Biochemist: The target is the alpha subunit of a Flavobacteriaceae phenylalanyl-tRNA synthetase, possibly just one domain: MKEDIKIPVVEGVYLAAVNAYNEDYRVYDWYAYLINENNYPLETVLVVSKGYDKKDKTSVMRHSLKVLAAKSFAKVELLQPDLLKLNNEFSVSFFAEGKMLHKNFIFKKNTVSNSTAKELPLMQEKGILAD

The starting design is an 82-residue minibinder: GRARFVRLLLEYADELQRNAEDPERGRQVRQRFMRRLRELAAEEGGEEGEEFLEIYADQFDDLFFAIMYREEQRRLAEEAAQ

Predicted structure:
């Protein structure tokens, strides 16, 4: 029997939805932010996301960062209103301390709202942490 | 479930990194990953199988590009240091 390889636990990495005012268009927009609370950088960060429900699926969205510094955060995607009606799954891969790591995040449909926003790691803004 | 797909991704990402210095070997790793991924999706079946196939195929392709690019940059830096 082949021994199963355990998936390494990724600590200190979070994905959050933050509602921020876009001064250029004078509207509030939801953005996905990747948060690195670790004392080391994340390198070659690859973010792949897709919205879905029982019948509908979006195209795959991609975003990359060369680096996400220790104790920092970055905007990775605009969460358009139509997307918030769907489940939004984010598959995040990166190198950390010489090893390839992966963590999956989900914003469940209809759960991203200002009424459920809470304090976030490292950010002054409140928002919703992905599961 | 999903855990099997993530394990496959990480296993083949490691193998790709070990073979990235040879583009042909890298492409062969990608071909094997895609075959194994399709098999795993068929075993999973249903909507989850199809969903995971699409997600992890796309993720491996992005990873493939990123690793090959990083290897090329490493090689150029070594040549510049000679």
């Amino acid at each position: 029997m082949k021994e199963d390889i355990k998936i390494p636990v990724v600590e200190g990495v979070y994905l959050a939805a933050v509602n921020a005012y876009n001064e250029d268009y004078r509207v509030y927009d939801w953005y996905a932010y990747l948060i690195n609370e670790n004392n080391y950088p994340l390198e070659t960060v690859l973010v792949v996301s897709k919205g879905y429900d029982k019948k509908d699926k979006t195209s795959v969205m991609r975003h990359s960062l060369k680096v996400l510094a220790a104790k920092s955060f970055a905007k990775v995607e605009l969460l358009q209103p139509d997307l918030l009606k769907l489940n939004n799954e984010f598959s995040v891969s990166f190198f950390a301390e010489g090893k390839m790591l992966h963590k999956n995040f989900i914003f469940k449909k209809n759960t991203v709202s200002n009424s459920t926003a809470k304090e976030l790691p490292l950010m002054q803004e409140k928002g919703i942490l992905a599961d | 479930g999903r855990a099997r797909f993530v394990r496959l991704l990480l296993e083949y990402a490691d193998e790709l990194q070990r073979n990235a210095e040879d583009p042909e070997r890298g492409r062969q790793v990608r071909q094997r990953f895609m075959r194994r991924l399709r098999e795993l999706a068929a075993e999973e079946g249903g909507e989850e199988g199809e969903e995971f196939l699409e997600i992890y195929a796309d993720q491996f392709d992005d990873l493939f590009f990123a690793i090959m690019y990083r290897e090329e940059q490493r090689r150029l830096a070594e040549e510049a240091a000679q």

How does it sit?

Structural biologist: This helical binder has no reliable placement on the target. All structures and binding changes here come from a computer model judging predicted interfaces, and none is measured.

Biochemist: The first step is A3F, in the binder's helix 1. What happens?

Structural biologist: Ala3 has no assignable contacts. Predicted affinity is lower with phenylalanine, and the placement stays uncertain, so there is no structural explanation.

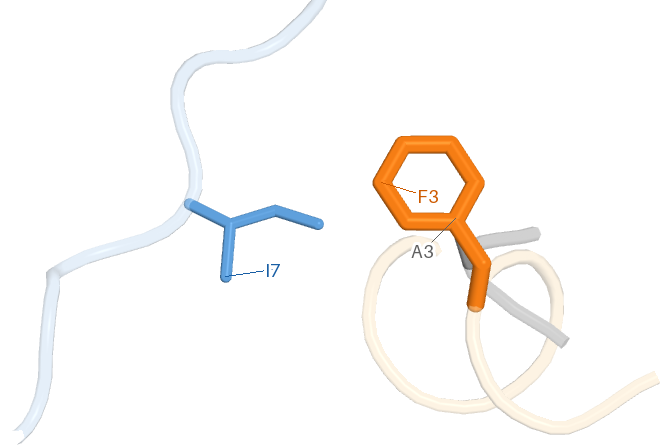
A3F near the target's Ile7, with the old side chain gray, the new one orange and target residues blue. The close-ups each come from a single predicted structure, whose polar contacts are dashed; the discussion ignores those that don't recur across predictions.

Biochemist: What about E54F with Q59N, in helix 3?

Structural biologist: Neither Glu54 nor Gln59 has a known partner. The pair lowers predicted affinity, again without a dependable pose.

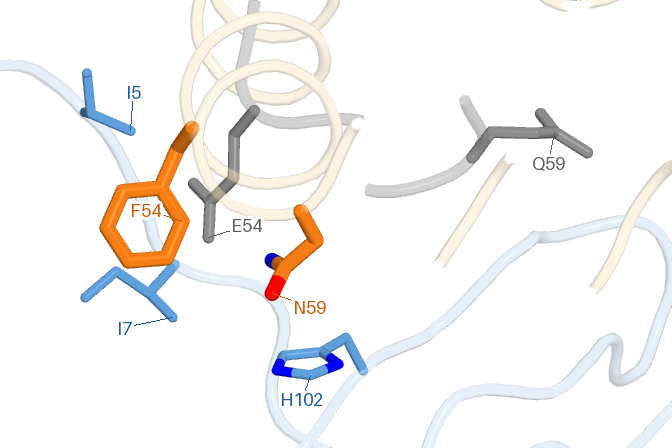
E54F and Q59N, designs superposed, with the target's Ile5, Ile7 and His102.

Biochemist: And E51Y, on the same helix?

Structural biologist: Glu51's contacts are also unknown. Predicted affinity is lower, and trading a charge for an aromatic ring leaves the binder unplaced.

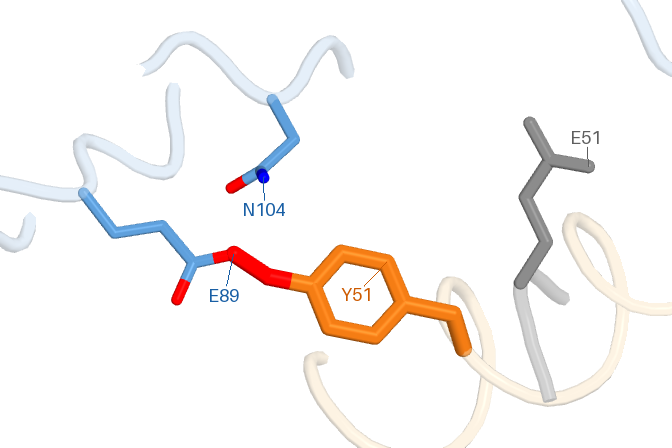
E51Y, designs superposed, with the target's Glu89 and Asn104.

Biochemist: D62Y with L63E?

Structural biologist: Asp62 and Leu63, in helix 3, have no established contacts. Predicted affinity comes out lower, with no credible pose to say why. The starting design remains the current lead.

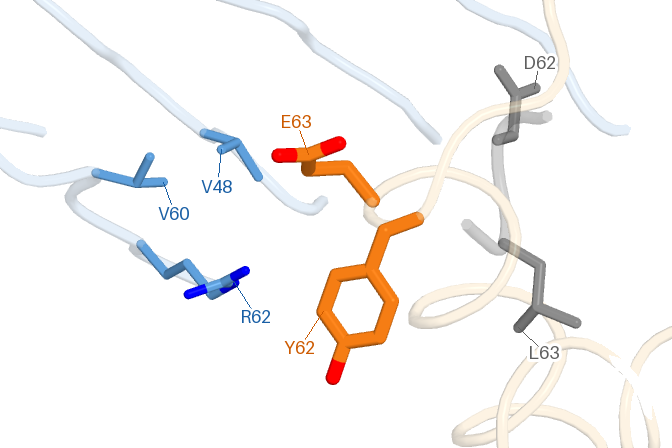
D62Y and L63E, designs superposed, with the target's Val48, Val60 and Arg62.

Biochemist: R7S with D58S?

Structural biologist: These replace Arg7 in helix 1 and Asp58 in helix 3, neither with defined partners. Predicted affinity is far higher, and this becomes the current lead. The binder now settles against the target's strands, with Ser7 grazing the target's Ile5 and Ile7, and Ser58 resting on its Val48 and Arg62. Removing charges beside hydrophobic side chains may ease burial, though neither substitution can be credited alone.

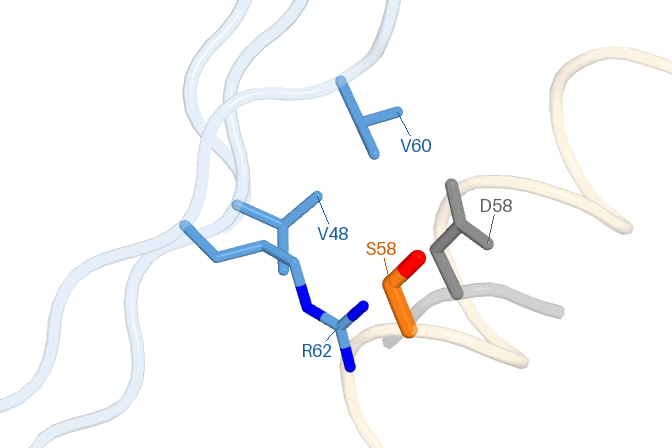
D58S with the target's Val48, Val60 and Arg62.

Biochemist: From that design, what do L9N and Y56M do?

Structural biologist: Leu9, in helix 1, brushes the target's Ser93 and His102. Tyr56, in helix 3, lies against that histidine and hydrogen-bonds to it and to the target's Asn104. Predicted affinity is much lower, and the pose becomes uncertain. Losing the tyrosine's ring and hydroxyl could be responsible, as could making position 9 polar.

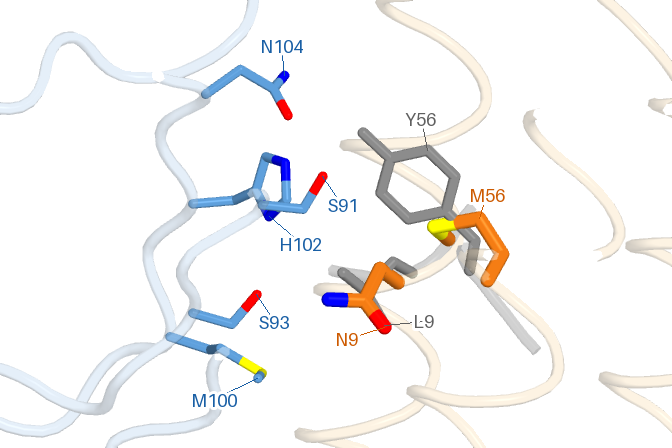
L9N and Y56M, designs superposed, with the target's Ser93, Met100, His102 and Asn104.

Biochemist: How about V6H?

Structural biologist: Val6, in helix 1, nestles against the target's Ile7 and His102. With histidine, predicted affinity is far lower. His6 keeps both partners and adds a hydrogen bond to the His102 backbone. Other contacts rearrange, however: the binder's Leu10 leaves the target's Met100 for Ile7 and Pro8, and the binder's Gln17 loses the target's Phe95. The larger, polar ring probably disturbs how the helix sits.

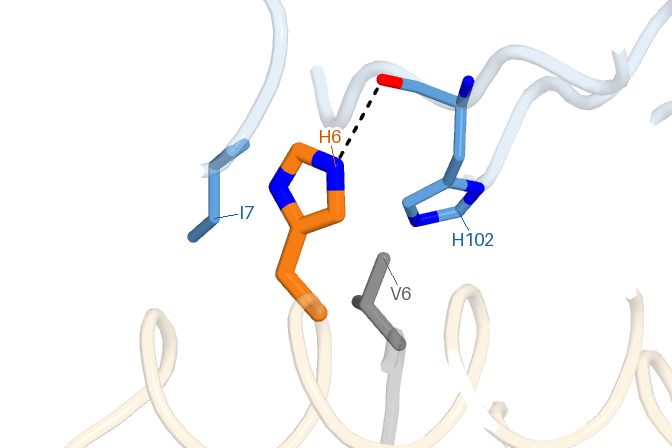
V6H with the target's Ile7 and His102.

Biochemist: And V6A with L63F?

Structural biologist: Val6 has those same contacts, while Leu63, in helix 3, meets a hydrophobic patch formed by the target's Leu46, Phe95 and Met100. Predicted affinity is again much lower, and no reliable pose survives. Alanine may leave a gap, or phenylalanine may crowd the patch.

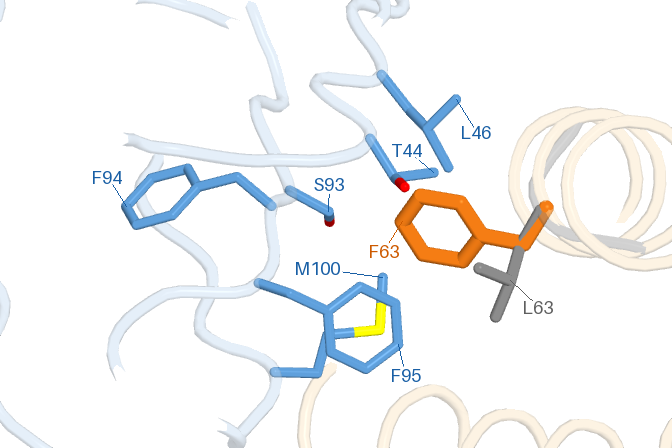
L63F, designs superposed, with the target's Leu46, Phe95 and Met100.

Biochemist: What does Q59N do by itself?

Structural biologist: Gln59 hydrogen-bonds to the target's Ser93 and to the backbone of its Leu46 and Ser91, and leans on its Val48. Shortening it leaves predicted affinity far lower. Asn59 retains only the Val48 contact, presumably leaving a polar amide in the interface without partners.

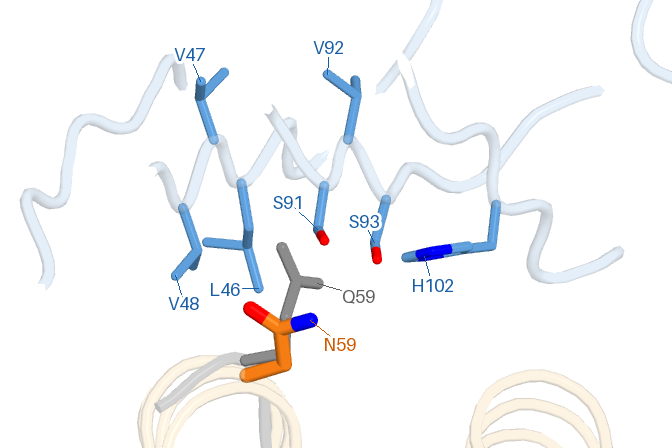
Q59N with the target's Leu46, Val48, Ser91 and Ser93.

Biochemist: And Q59K?

Structural biologist: This replaces the same hydrogen-bonded glutamine, and predicted affinity is far lower too. Yet Lys59 hydrogen-bonds to the target's Leu46 backbone, Ser91 and Ser93, and presses against all three plus Val48. Burying a positive charge with no acidic partner probably costs more than those contacts return.

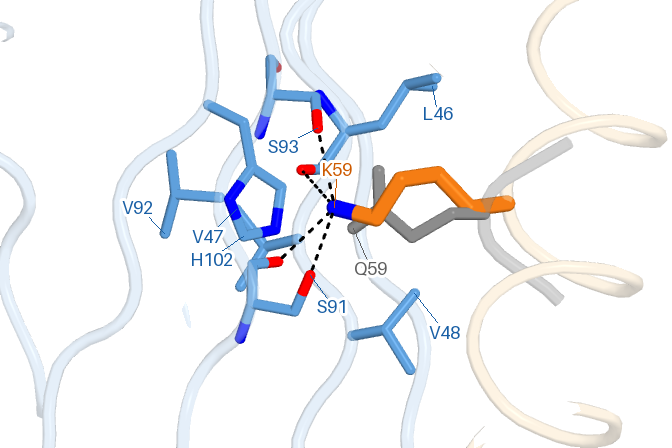
Q59K with the target's Leu46, Val48, Ser91 and Ser93.

Biochemist: What about L10K with Q59L?

Structural biologist: Leu10, in helix 1, covers the target's Met100 and Leu101, and Gln59 holds the hydrogen bonds just described. Together the substitutions give much lower predicted affinity and no trustworthy placement. Either a charge on hydrophobic surface or the lost hydrogen bonds could explain it.

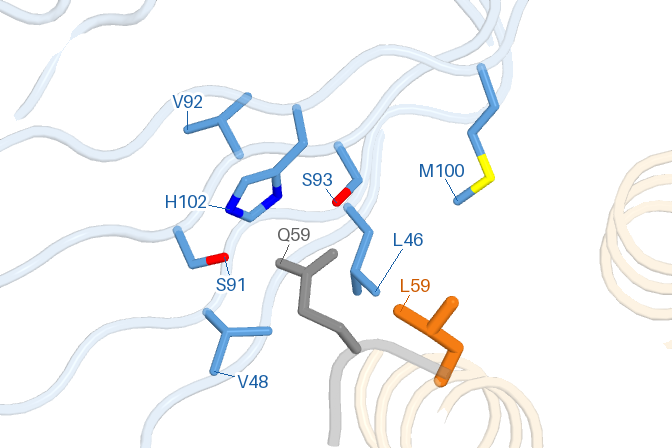
Q59L with the target's Leu46, Val48, Ser91 and Ser93.

Biochemist: And Q59L alone?

Structural biologist: Gln59 again gives up its bonds to the target's strands. Predicted affinity is higher, so this is now the current lead. Leu59 fits against the target's Leu46 and Val48. The binder's Leu9, Leu10 and Ala13 gain contacts with the target's Met100, Pro8 and Phe95, respectively, although the binder's Tyr56 loses its bond to the target's Asn104. The site seems to tolerate a well-paired amide but prefer a hydrophobic group, which is easier to take out of water. This also implicates L10K in the previous step.

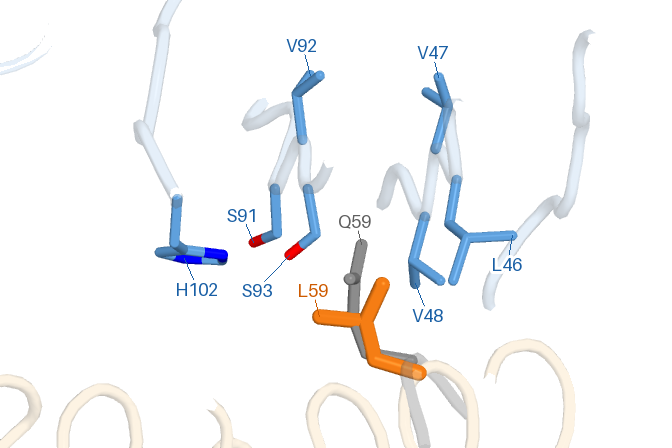
Q59L with the target's Leu46, Val48, Ser91 and Ser93.

Biochemist: With Leu59 in place, what about R2H and D62Q?

Structural biologist: Arg2, in helix 1, forms a salt bridge with the target's Glu89 and touches its Asn104. The binder's Asp62 pairs with the target's Arg62 and touches its Leu46. The change brings lower predicted affinity. His2 hydrogen-bonds to both of arginine's partners and Gln62 still touches both of aspartate's, but the two salt bridges are gone. That is the likely cost, though their shares are unknown.

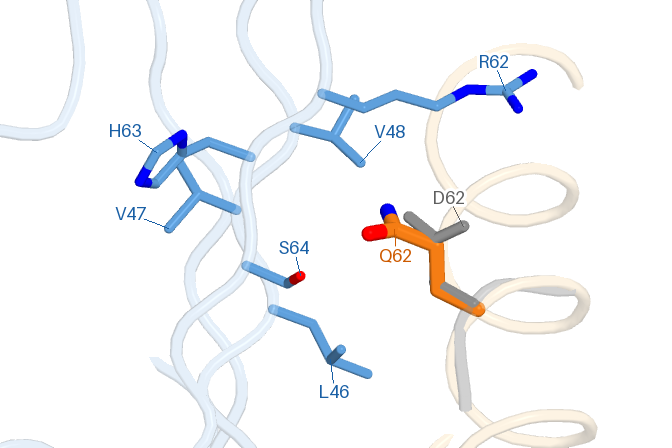
D62Q with the target's Leu46, Val48 and Arg62.

Biochemist: I55T with S58F?

Structural biologist: In helix 3, Ile55 just skims the target's Val48 and Ser91. Ser58 lies on the target's Val48 and Arg62, with a backbone hydrogen bond to the latter. Predicted affinity is about the same, so the current lead stays. Thr55 contacts Val48 and hydrogen-bonds to the target's Lys50, while Phe58 extends to the target's Val60 but lacks the backbone bond. There seems to be room for a ring, although the two effects could be cancelling.

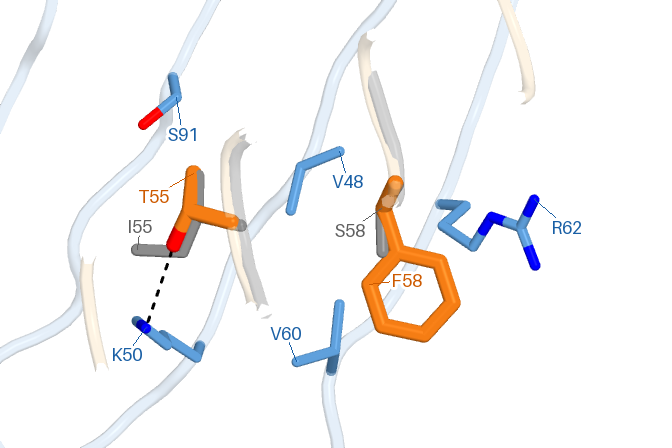
I55T and S58F with the target's Val48, Lys50, Val60, Arg62 and Ser91.

Biochemist: And L9F?

Structural biologist: Leu9 now sits against the target's Met100 and His102. Predicted affinity is essentially unchanged, and leucine is kept. Phe9 holds Met100 and swaps His102 for the target's Ser93, while the binder's Leu10 and Ala13 lose the target's Pro8 and Phe95. The extra bulk appears to redistribute packing without improving it.

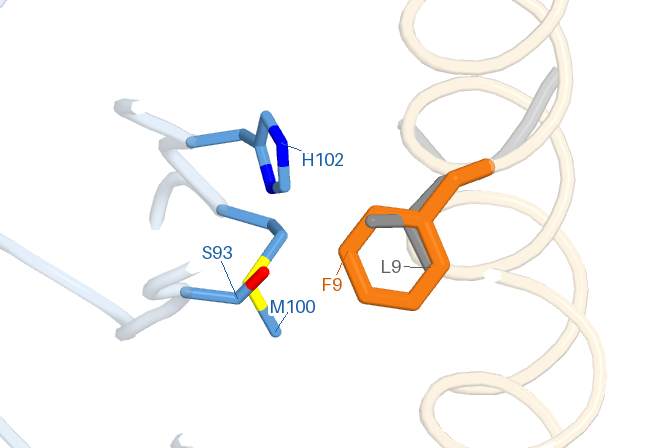
L9F with the target's Ser93, Met100 and His102.

Biochemist: What does R2L do?

Structural biologist: It removes Arg2's salt bridge to the target's Glu89 and its contact with Asn104. Predicted affinity is far lower. The binder shifts, putting Leu2 on the target's Val48 and Ser91, and binder residues 3, 4 and 6 lose their hold on the target's Ile5 and Ile7. Arginine probably helps position helix 1, a role that histidine's hydrogen bonds may partly fill and leucine cannot.

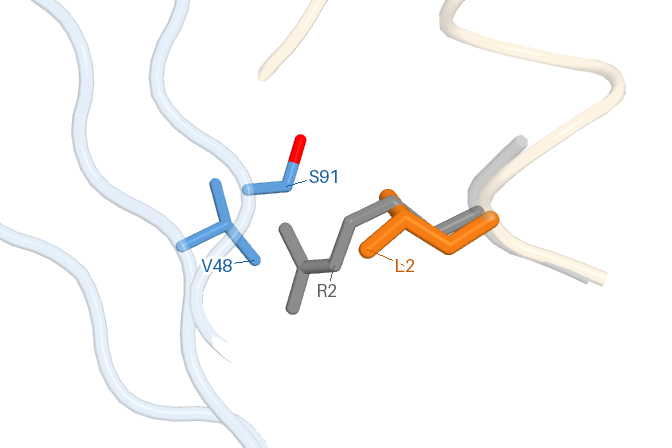
R2L, designs superposed, with the target's Val48 and Ser91.

Biochemist: Which design is best overall?

Structural biologist: The one carrying R7S, D58S and Q59L: GRARFVSLLLEYADELQRNAEDPERGRQVRQRFMRRLRELAAEEGGEEGEEFLEIYASLFDDLFFAIMYREEQRRLAEEAAQ

Its predicted affinity is far higher than the starting design's, and its modelled interface, formed by helices 1 and 3, is confident.

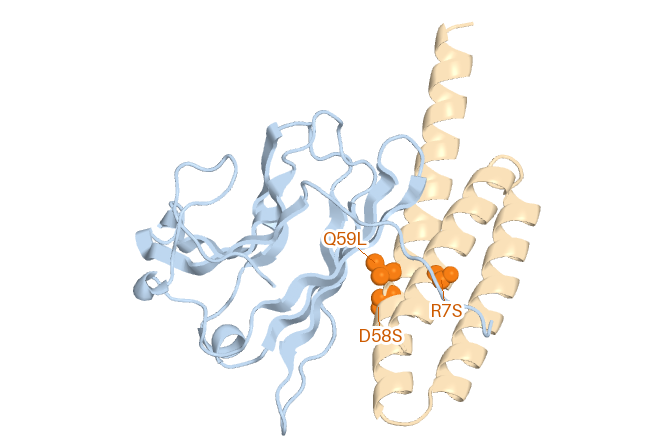
The final complex, with the target pale blue, the binder pale orange and side chains that differ from the start as orange spheres.

Biochemist: So what does this target want from a binder?

Structural biologist: The predictions favor a hydrophobic center with matched charges around it. In helix 3, Leu59 and Leu63 cover the target's Leu46, Val48, Phe95 and Met100. In helix 1, compact Val6 meets the target's Ile7 and His102, Leu10 covers its Met100 and Leu101, and position 9 accepts leucine or phenylalanine. The binder's Tyr56 supplies a ring and a hydrogen bond to His102, though it and Leu63 change only in paired substitutions.

Around that center, the predictions favor binder Arg2 facing the target's Glu89 and binder Asp62 facing its Arg62. The binder's Glu47, Glu51 and Glu54 also pair with the target's Lys50 or Lys57. Serine at binder positions 7 and 58 is favored, as a pair, over the original charges. The things to avoid are lysine at 10 or 59, asparagine at 59, histidine at 6 and leucine at 2.